Student: The target is a nuclease from Halieaceae: MVSQQVASVRLPTGTDSPVQSVEATLELALASARNGLSALQASTTAIADTALDKPVHSASDYDLSGTVVRIADGDTLTLLDATNTQHKIRLHGIDTPERRQPYGNAAREALEALVAGQHIGVVVQDTDRYGRTVGTVYRNGLNVNLTLVEKGWAWWYERYARNDRELAQAQREARAARRGLWQDSHPIAPWEWRRLH

The starting antibody Fv, numbered sequentially along each chain, is: VH: EVQLVQSGAEVKKPGESLKISCKGSGYDFEDYEIGWVRQMPGKGLEWMGYIFTIDSKTRYSEKFKVQVTISADKSISTAYLQWSSLKASDTAMYYCARAPLLDYDGGPLDVWGQGTLVTVSS VL: DIVMTQTPLSLSVTPGQPASISCRSSQSLLDKYGYSLLHWYLQKPGQSPQLLIYEASNRYSGVPDRFSGSGSGTDFTLKISRVEAEDVGVYYCMQTLQLPDTFGQGTKVEIK

Co-folded model of the target and the binder:
């Protein structure tokens, strides 16, 4: 139970935002969110705070960056870069439920909540047959592809990410916790849904 | 049942225009690309091009890109193959077929239409 | 363009006997994810082509188990373990690794 430790942590008083250690940042975020009732607080923000603790990629690590201007579905978005060029991005290594599949709208909404209107970075893995950029999307250092799997809104796409241990583990954890689409007693993978429908 | 139903046989003269159709049913049209394949009399199969039904982007074989136009109307689940000016050498059977969107790779042509015979002669 | 070469171009088979068809590509059909993007079709007389085998070795739904595919890289084989009368027609291989997609010339299989 982390909330008790975090309640006691203060923010550094220096300049406005020195980068803090993961432990200090977590404690500060949890402190802002915790005080029981009569004073318990904000463990649901702990999930958001934990997501903020994920490894940060520097801007120089991204092949593309820009502002999200359209979200087509849970694994597809369009970004607008600094030269006003639009790029269709297919999120690498994951597959979200189809539009007419159960949880399709929820997956789209989950991606919207993470990145709509936000500045993102993309690490490119491929260009697909359809001319889309296939990549890993980051917002403020948060791996969006991985987050969607962790929260149960996307499947690990084993066909194209067979050796991705992080996605595999994230899916196992989301399934065990019955998050999102894993609440369904008989979830059907999107690639299987496409064959059946 | 999944079906691709093509428009009927055509008999045309050189110089005439033609638009043949391929209507999909029994599946989500936007989950598949539609390809067109030509078979000249007594010959093998030739890939002409694809249309990605979601955004209507097309890819053509170099041999055909000036000769035909591929299009789709997703509101009625229909793809089209069109000539502005037919030649006698366009006499052939034309098939449409669908391929699944595999996200990264090209899929096989898994369901085929019955074919449209186009005969161009004076 | 990737050139697909089939051998033989024609094959006469006694009913109940095996048949084997080779397809060779001018470059590897293996993608960066380990899949061979080579497919086999049968066009029976007077009919549209039908998919038999996808990705080198996977039988399509409803295809009898007497059909099998094998191979990788540039060299692929379709085998029919016991040819039946309904297997008559022209067999084509097709690659979907690189646009433009391309077919082999076809192998006509007849019963004798």
């Amino acid at each position: 139970m982390v909330s008790q430790q975090v309640a006691s942590v203060r923010l550094p008083t220096g300049t406005d935002s020195p980068v803090q250690s993961v432990e200090a940042t977590l404690e500060l975020a949890l402190a802002s969110a915790r005080n029981g009732l009569s004073a318990l607080q904000a463990s649901t923000t702990a999930i958001a705070d934990t997501a903020l603790d994920k490894p940060v990629h520097s801007a120089s690590d991204y092949d593309l960056s820009g502002t999200v201007v359209r979200i087509a579905d849970g694994d597809t978005l369009t970004l607008l870069d600094a030269t006003n060029t639009q790029h269709k991005i297919r999120l690498h290594g994951i597959d979200t439920p189809e539009r007419r599949q159960p949880y399709g709208n929820a997956a789209r909404e989950a991606l919207e909540a993470l990145v709509a209107g936000q500045h993102i970075g993309v690490v490119v893995q491929d260009t697909d047959r359809y001319g889309r950029t296939v990549g890993t999307v980051y917002r403020n250092g948060l791996n969006v592809n991985l987050t969607l799997v962790e929260k149960g809104w996307a499947w690990w796409y084993e066909r194209y990410a067979r050796n991705d241990r992080e996605l595999a583990q994230a899916q196992r954890e989301a399934r065990a916790a019955r998050r999102g689409l894993w609440q369904d007693s008989h979830p059907i993978a999107p690639w299987e849904w496409r064959r059946l429908h | 049942e999944v079906q691709l139903v093509q428009s009927g046989a055509e008999v045309k003269k050189p110089g005439e225009s033609l638009k043949i159709s391929c209507k999909g049913s029994g599946y989500d049209f936007e989950d598949y690309e539609i390809g067109w394949v030509r078979q000249m009399p007594g010959k093998g199969l030739e890939w002409m091009g694809y249309i990605f039904t979601i955004d209507s982007k097309t890819r053509y074989s170099e041999k055909f890109k000036v000769q035909v136009t591929i299009s789709a109307d997703k509101s009625i689940s229909t793809a089209y193959l069109q000539w502005s000016s037919l030649k006698a050498s366009d006499t052939a059977m034309y098939y449409c077929a669908r391929a699944p969107l595999l996200d990264y790779d090209g899929g096989p042509l898994d369901v085929w239409g019955q074919g449209t015979l186009v005969t161009v002669s004076s | 363009d990737i050139v697909m070469t089939q051998t033989p171009l024609s094959l006469s088979v006694t009913p109940g006997q095996p048949a084997s068809i080779s397809c060779r590509s001018s470059q590897s059909l293996l993608d960066k994810y380990g899949y061979s993007l080579l497919h086999w079709y049968l066009q029976k007389p007077g009919q549209s082509p039908q998919l038999l085998i996808y990705e080198a070795s996977n039988r399509y739904s409803g295809v009898p188990d007497r059909f099998s595919g094998s191979g990788s890289g540039t060299d692929f084989t379709l085998k029919i373990s016991r040819v039946e009368a309904e297997d008559v027609g022209v067999y084509y291989c097709m690659q979907t690794l690189q646009l433009p997609d391309t077919f082999g010339q076809g192998t006509k299989v007849e019963i004798k």

All structures and outcomes here come from computation rather than measurement.

Does VH Y50F raise, lower or preserve binding?

Tutor: It raises predicted binding. In CDR-H2, the tyrosine rests against target R129, while phenylalanine meets both R129 and Y130. VH E33 also gains a hydrogen bond to target Y130, so removing the hydroxyl may let this loop sit more snugly. This mutant becomes the reference.

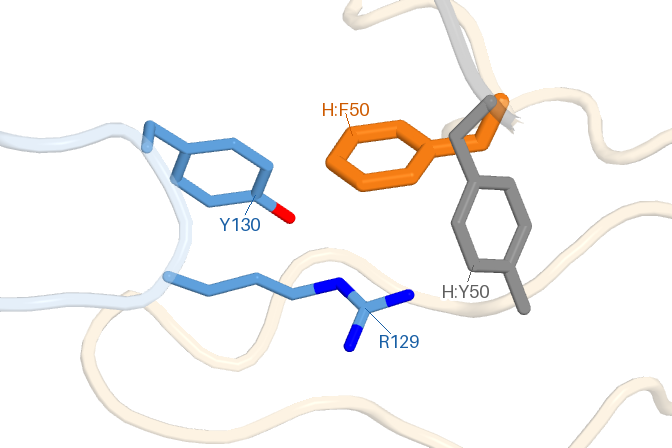
VH Y50F beside target R129 and Y130, with the old side chain gray, the new one orange and target residues blue. Here and below, any dashes link polar atoms that lie close in one sampled model; the text follows the consensus of the predictions, so the two can differ.

Student: Does combining VH E33M, F50Y, D103F and Y104P enhance affinity over the reference?

Tutor: No, predicted affinity is greatly diminished. VH E33 loses its salt bridge to target R129, and VH D103 its bridges to target R90, R132 and R194. In CDR-H3, proline gives up the hydrogen bonds from VH Y104 to target H92, G93 and R129. Any of these losses could contribute.

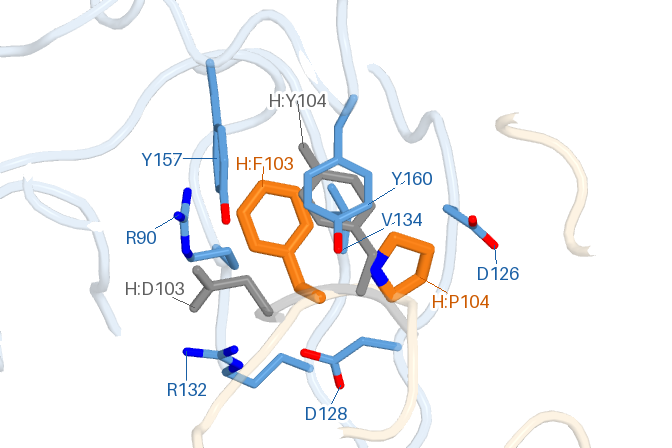
VH D103F and Y104P with target R90, D126, D128, R132, V134, Y157 and Y160.

Student: Does binding get better or worse with VH D103Y alone?

Tutor: Most likely neither, by prediction. The aspartate pairs with three arginines but lies near the target's negative D95. Tyrosine instead packs against target R90, Y130 and R132. Ring packing and reduced repulsion may offset the lost salt bridges. The reference stays.

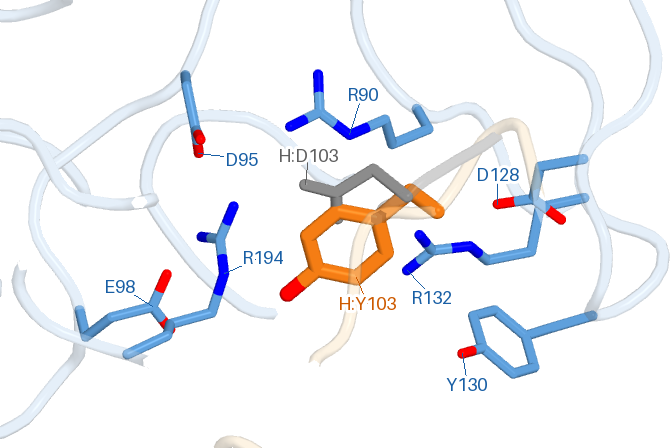
VH D103Y with target R90, D95, Y130, R132 and R194.

Student: What do VH F50Y and L101D together do to binding?

Tutor: They lower it sharply in the model. VH position 101, in CDR-H3, trades packing against target Y130 for a salt bridge to R132, while VH D103 loses its own bridge to that arginine. The two aspartates may compete. VH Y50 also only grazes the target, and VH E33 loses its bridge to target R129.

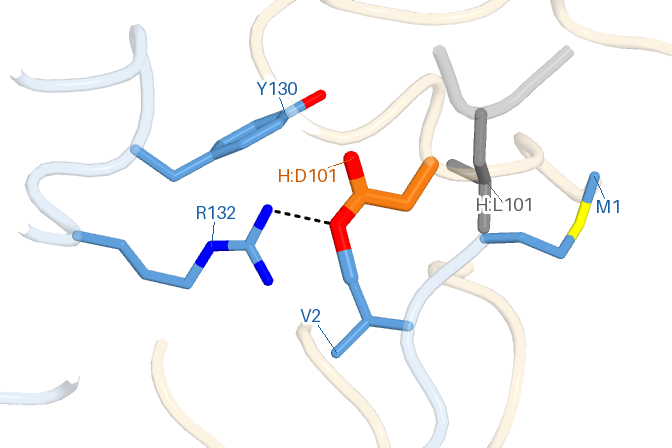
VH L101D with target Y130 and R132.

Student: Does the mutant with VH E30Y and E33R show enhanced affinity?

Tutor: No, it is predicted to be far weaker. Both CDR-H1 glutamates lose salt bridges, VH E30 to target R99 and VH E33 to target R129. The new VH R33 puts a positive charge beside that same R129, probably adding repulsion.

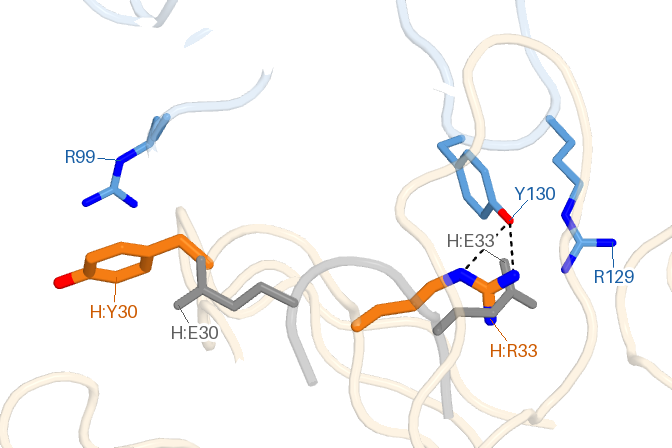
VH E30Y and E33R with target R99, R129 and Y130.

Student: Is binding better or worse with VH E33W?

Tutor: Worse, the prediction says. Tryptophan lies against target Y130 but replaces neither the hydrogen bond to it nor the salt bridge to R129. Bulk seems a poor substitute for those polar contacts.

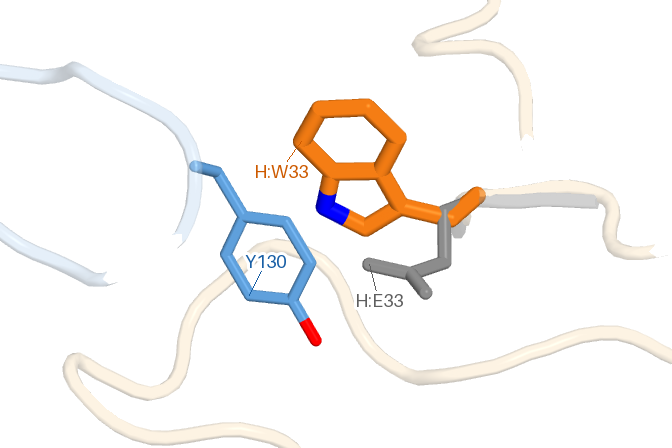
VH E33W near target Y130, with the old binder laid onto the new pose.

Student: Does VH E33Q raise, lower or preserve binding?

Tutor: It lowers computed binding. Glutamine has nearly glutamate's shape, yet only brushes target R129 and loses the hydrogen bond to Y130. This suggests that the carboxylate itself matters here.

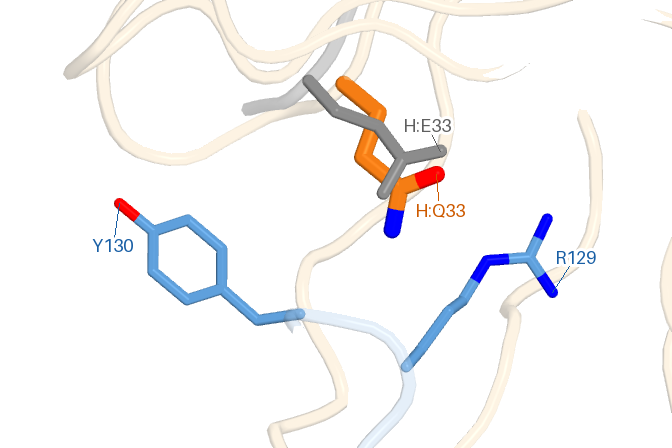
VH E33Q with target R129 and Y130.

Student: Does VH G106A enhance affinity?

Tutor: No, predicted affinity is comparable. The added methyl in CDR-H3 meets target R129, which glycine hardly reaches. But VH D103 loses its salt bridge to target R132 and hydrogen bond to Y157, perhaps cancelling the gain. The reference still carries only VH Y50F.

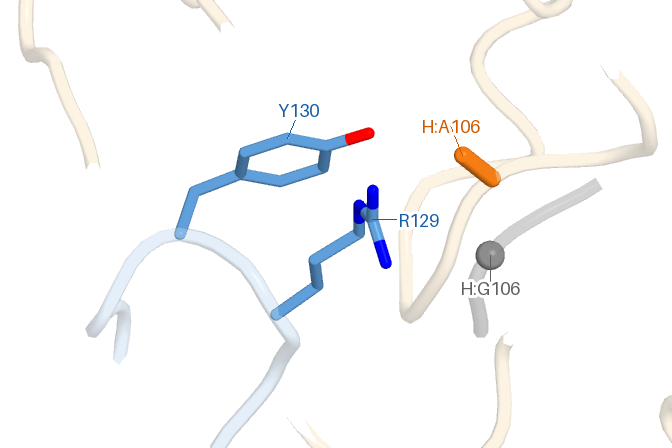
VH G106A with target R129 and Y130.

Student: Does binding get better or worse with VH F50Y, K57D, L101D and D103Y?

Tutor: Better, by prediction, and this becomes the reference. The binder shifts, with VH D101 forming a salt bridge to target R132 and VH Y103 lying against target R90 and V134. VH position 57 goes from grazing target Y130 to having no stable contact.

VH F50Y with L101D fares badly as a pair, and VH D103Y alone is neutral, so context matters. Moving the acid from 103 to 101 may avoid competition for one arginine, though a role for VH K57D cannot be excluded.

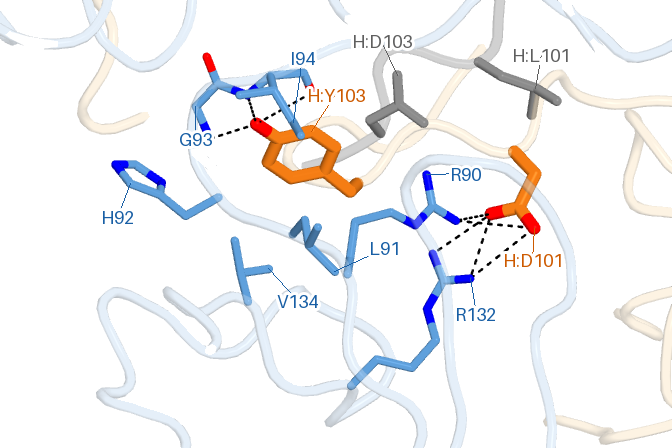
VH L101D and D103Y with target R90, H92, R132 and V134.

Student: How do VH Y32S, I54F and L102M with VL Y35V affect binding?

Tutor: They lower modelled binding. In CDR-L1, valine keeps VL Y35's packing against target R159 but loses its hydrogen bond to R162. VH F54 packs against target R70 and A72 without isoleucine's backbone hydrogen bond to R70. VH positions 32 and 102 make little contact either way. The lost bonds may matter, but neither is isolated.

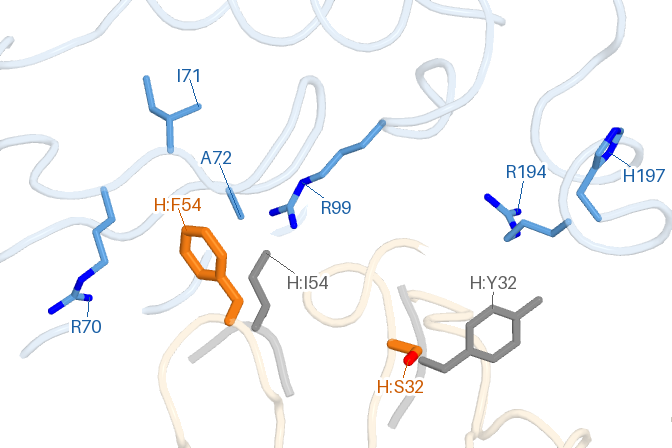
VH I54F and Y32S with target R70, A72, R194 and H197.

Student: Do VH G26E and I54D enhance affinity over the reference?

Tutor: Yes, predicted affinity is enhanced, and both carry forward into the new reference. The pose shifts, and VH position 54 in CDR-H2 leaves target R70 and A72 for a salt bridge with K88. That charge pair is the likelier cause, since VH position 26 has no lasting contact before or after, but the two mutations are not separated.

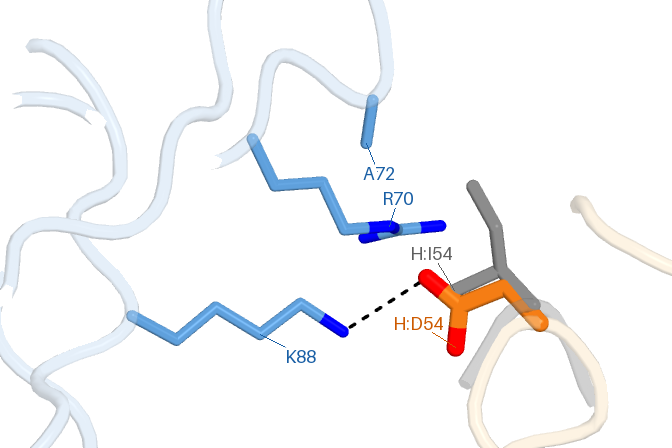
VH I54D with target R70, A72 and K88.

Student: Is binding better or worse with VH Y32Q and Y103H plus VL K32Y and Q98K?

Tutor: Worse, in the model. Histidine at VH 103 adds hydrogen bonds to target R90, D95 and R194, but the binder moves and VH D101 loses its bridge to target R132. Replacing VL K32 removes a salt bridge to target D126 and a hydrogen bond to the Q125 backbone. The other two positions are marginal. The losses apparently outweigh the new bonds.

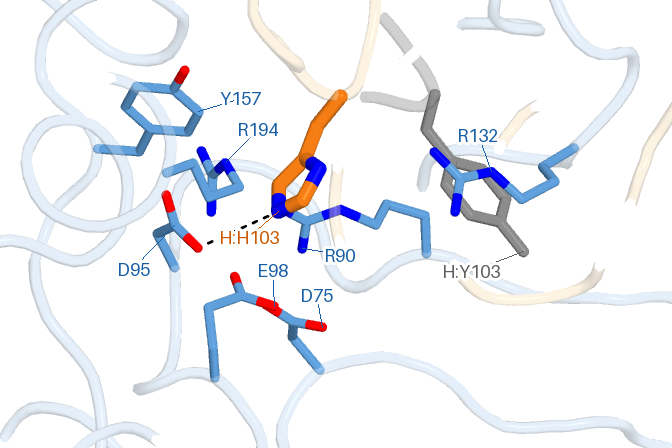
VH Y103H with target R90, D95, R132, Y157 and R194.

Student: Does VH L102V raise, lower or preserve binding?

Tutor: It preserves predicted binding. Leucine leans on target R194, whereas the shorter valine just skims target Y157 and Y160. That packing seems dispensable, and the reference is unchanged.

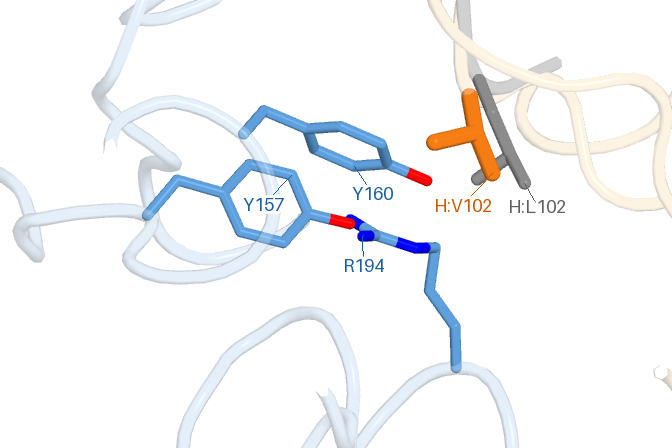
VH L102V with target Y157, Y160 and R194.

Student: Is affinity enhanced by VH Y103F and Y104D with VL Y35K and L99P?

Tutor: No, it is expected to fall steeply. VH Y104 nestles among target H92, V134, Y157 and Y160, while aspartate abandons that site and sits near the target's negative D126. VL K35 likewise meets a like charge in target R159. In the shifted pose, VH F103 still packs broadly, and VL position 99 moves from target Y130 to R129. Both mutants lacking VH Y104 fare badly, which suggests it is an anchor, though each carries other mutations.

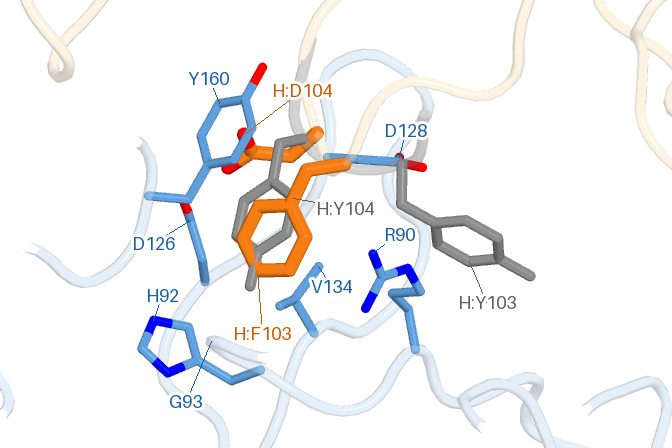
VH Y103F and Y104D with target R90, H92, D126, D128, V134 and Y160.

Student: Does binding get better or worse with VL L97V?

Tutor: Most likely neither, as modelled. Either side chain at this CDR-L3 position scarcely reaches target R129, so there seems little to gain or lose.

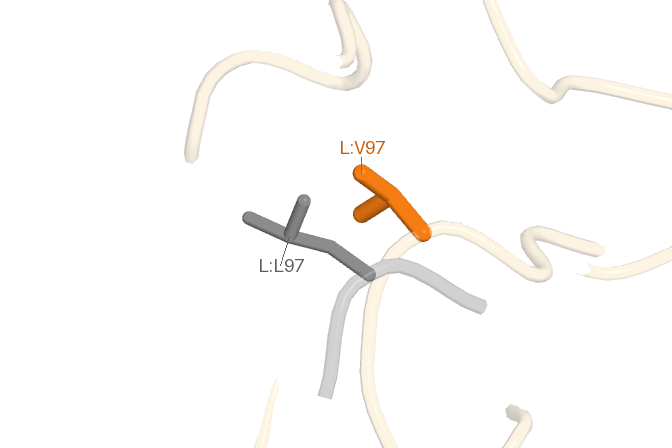
VL L97V, with no target residue close enough to be drawn.

Student: What happens to binding with VH D101W and L102D plus VL Y35N and Y60F?

Tutor: It is predicted to drop. VH W101 gives up the salt bridge to target R132 for packing against T76 and K88, while VH position 102 turns its packing against target R194 into a salt bridge. VL N35 hydrogen-bonds to target R159 instead of R162, and VL position 60 stays out of contact. The new charge pair may not repay the lost one.

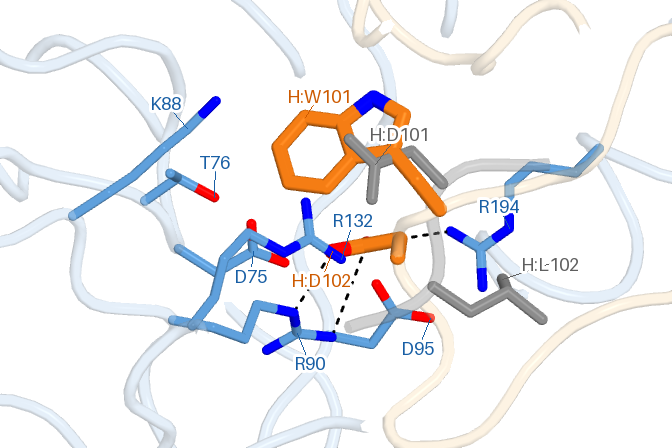
VH D101W and L102D with target T76, K88, R132 and R194.

Student: Which design is best overall?

Tutor: The reference carrying VH G26E, I54D, K57D, L101D and D103Y, with VH position 50 back to tyrosine. It is predicted to bind far better than the start, through a confidently modelled interface: VH: EVQLVQSGAEVKKPGESLKISCKGSEYDFEDYEIGWVRQMPGKGLEWMGYIFTDDSDTRYSEKFKVQVTISADKSISTAYLQWSSLKASDTAMYYCARAPDLYYDGGPLDVWGQGTLVTVSS VL: DIVMTQTPLSLSVTPGQPASISCRSSQSLLDKYGYSLLHWYLQKPGQSPQLLIYEASNRYSGVPDRFSGSGSGTDFTLKISRVEAEDVGVYYCMQTLQLPDTFGQGTKVEIK

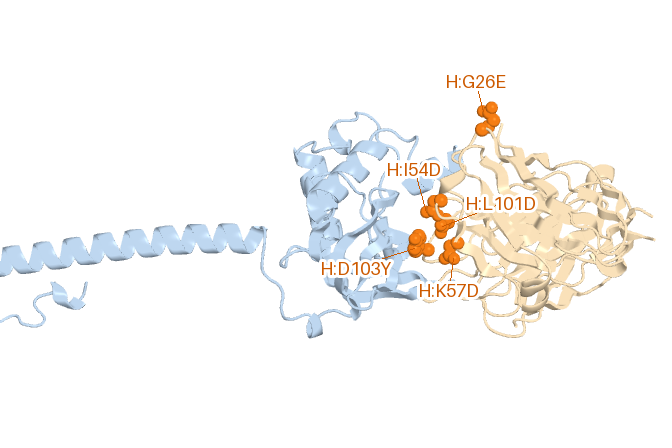
The whole final complex, with the target pale blue, the binder pale orange and side chains that differ from the start as orange spheres.

Student: What does this target want from a binder?

Tutor: The predictions favor acids facing its many basic residues: VH D101 at target R132, VH D54 and D55 at target K88, VH D28 and E30 at target R100 and R99, VH D105 and VL E55 at target R159, and VL D101 at target R129. Single mutations most directly support glutamate at VH 33, which ends up hydrogen-bonded to target Y130.

They also favor aromatic rings: VH Y50 and F52 against target Y130, VH Y103 against target R90 and V134, and VH Y104 bonded to target H92 and G93. With less certainty, they favor keeping VL K32 by target D126 and VL Y35 by target R159 and R162.

They disfavor replacing VH E33 or Y104, placing positive charges beside target R129 or R159, and having aspartates at both VH 101 and 103, although all but the VH E33 lesson rest on combined mutations.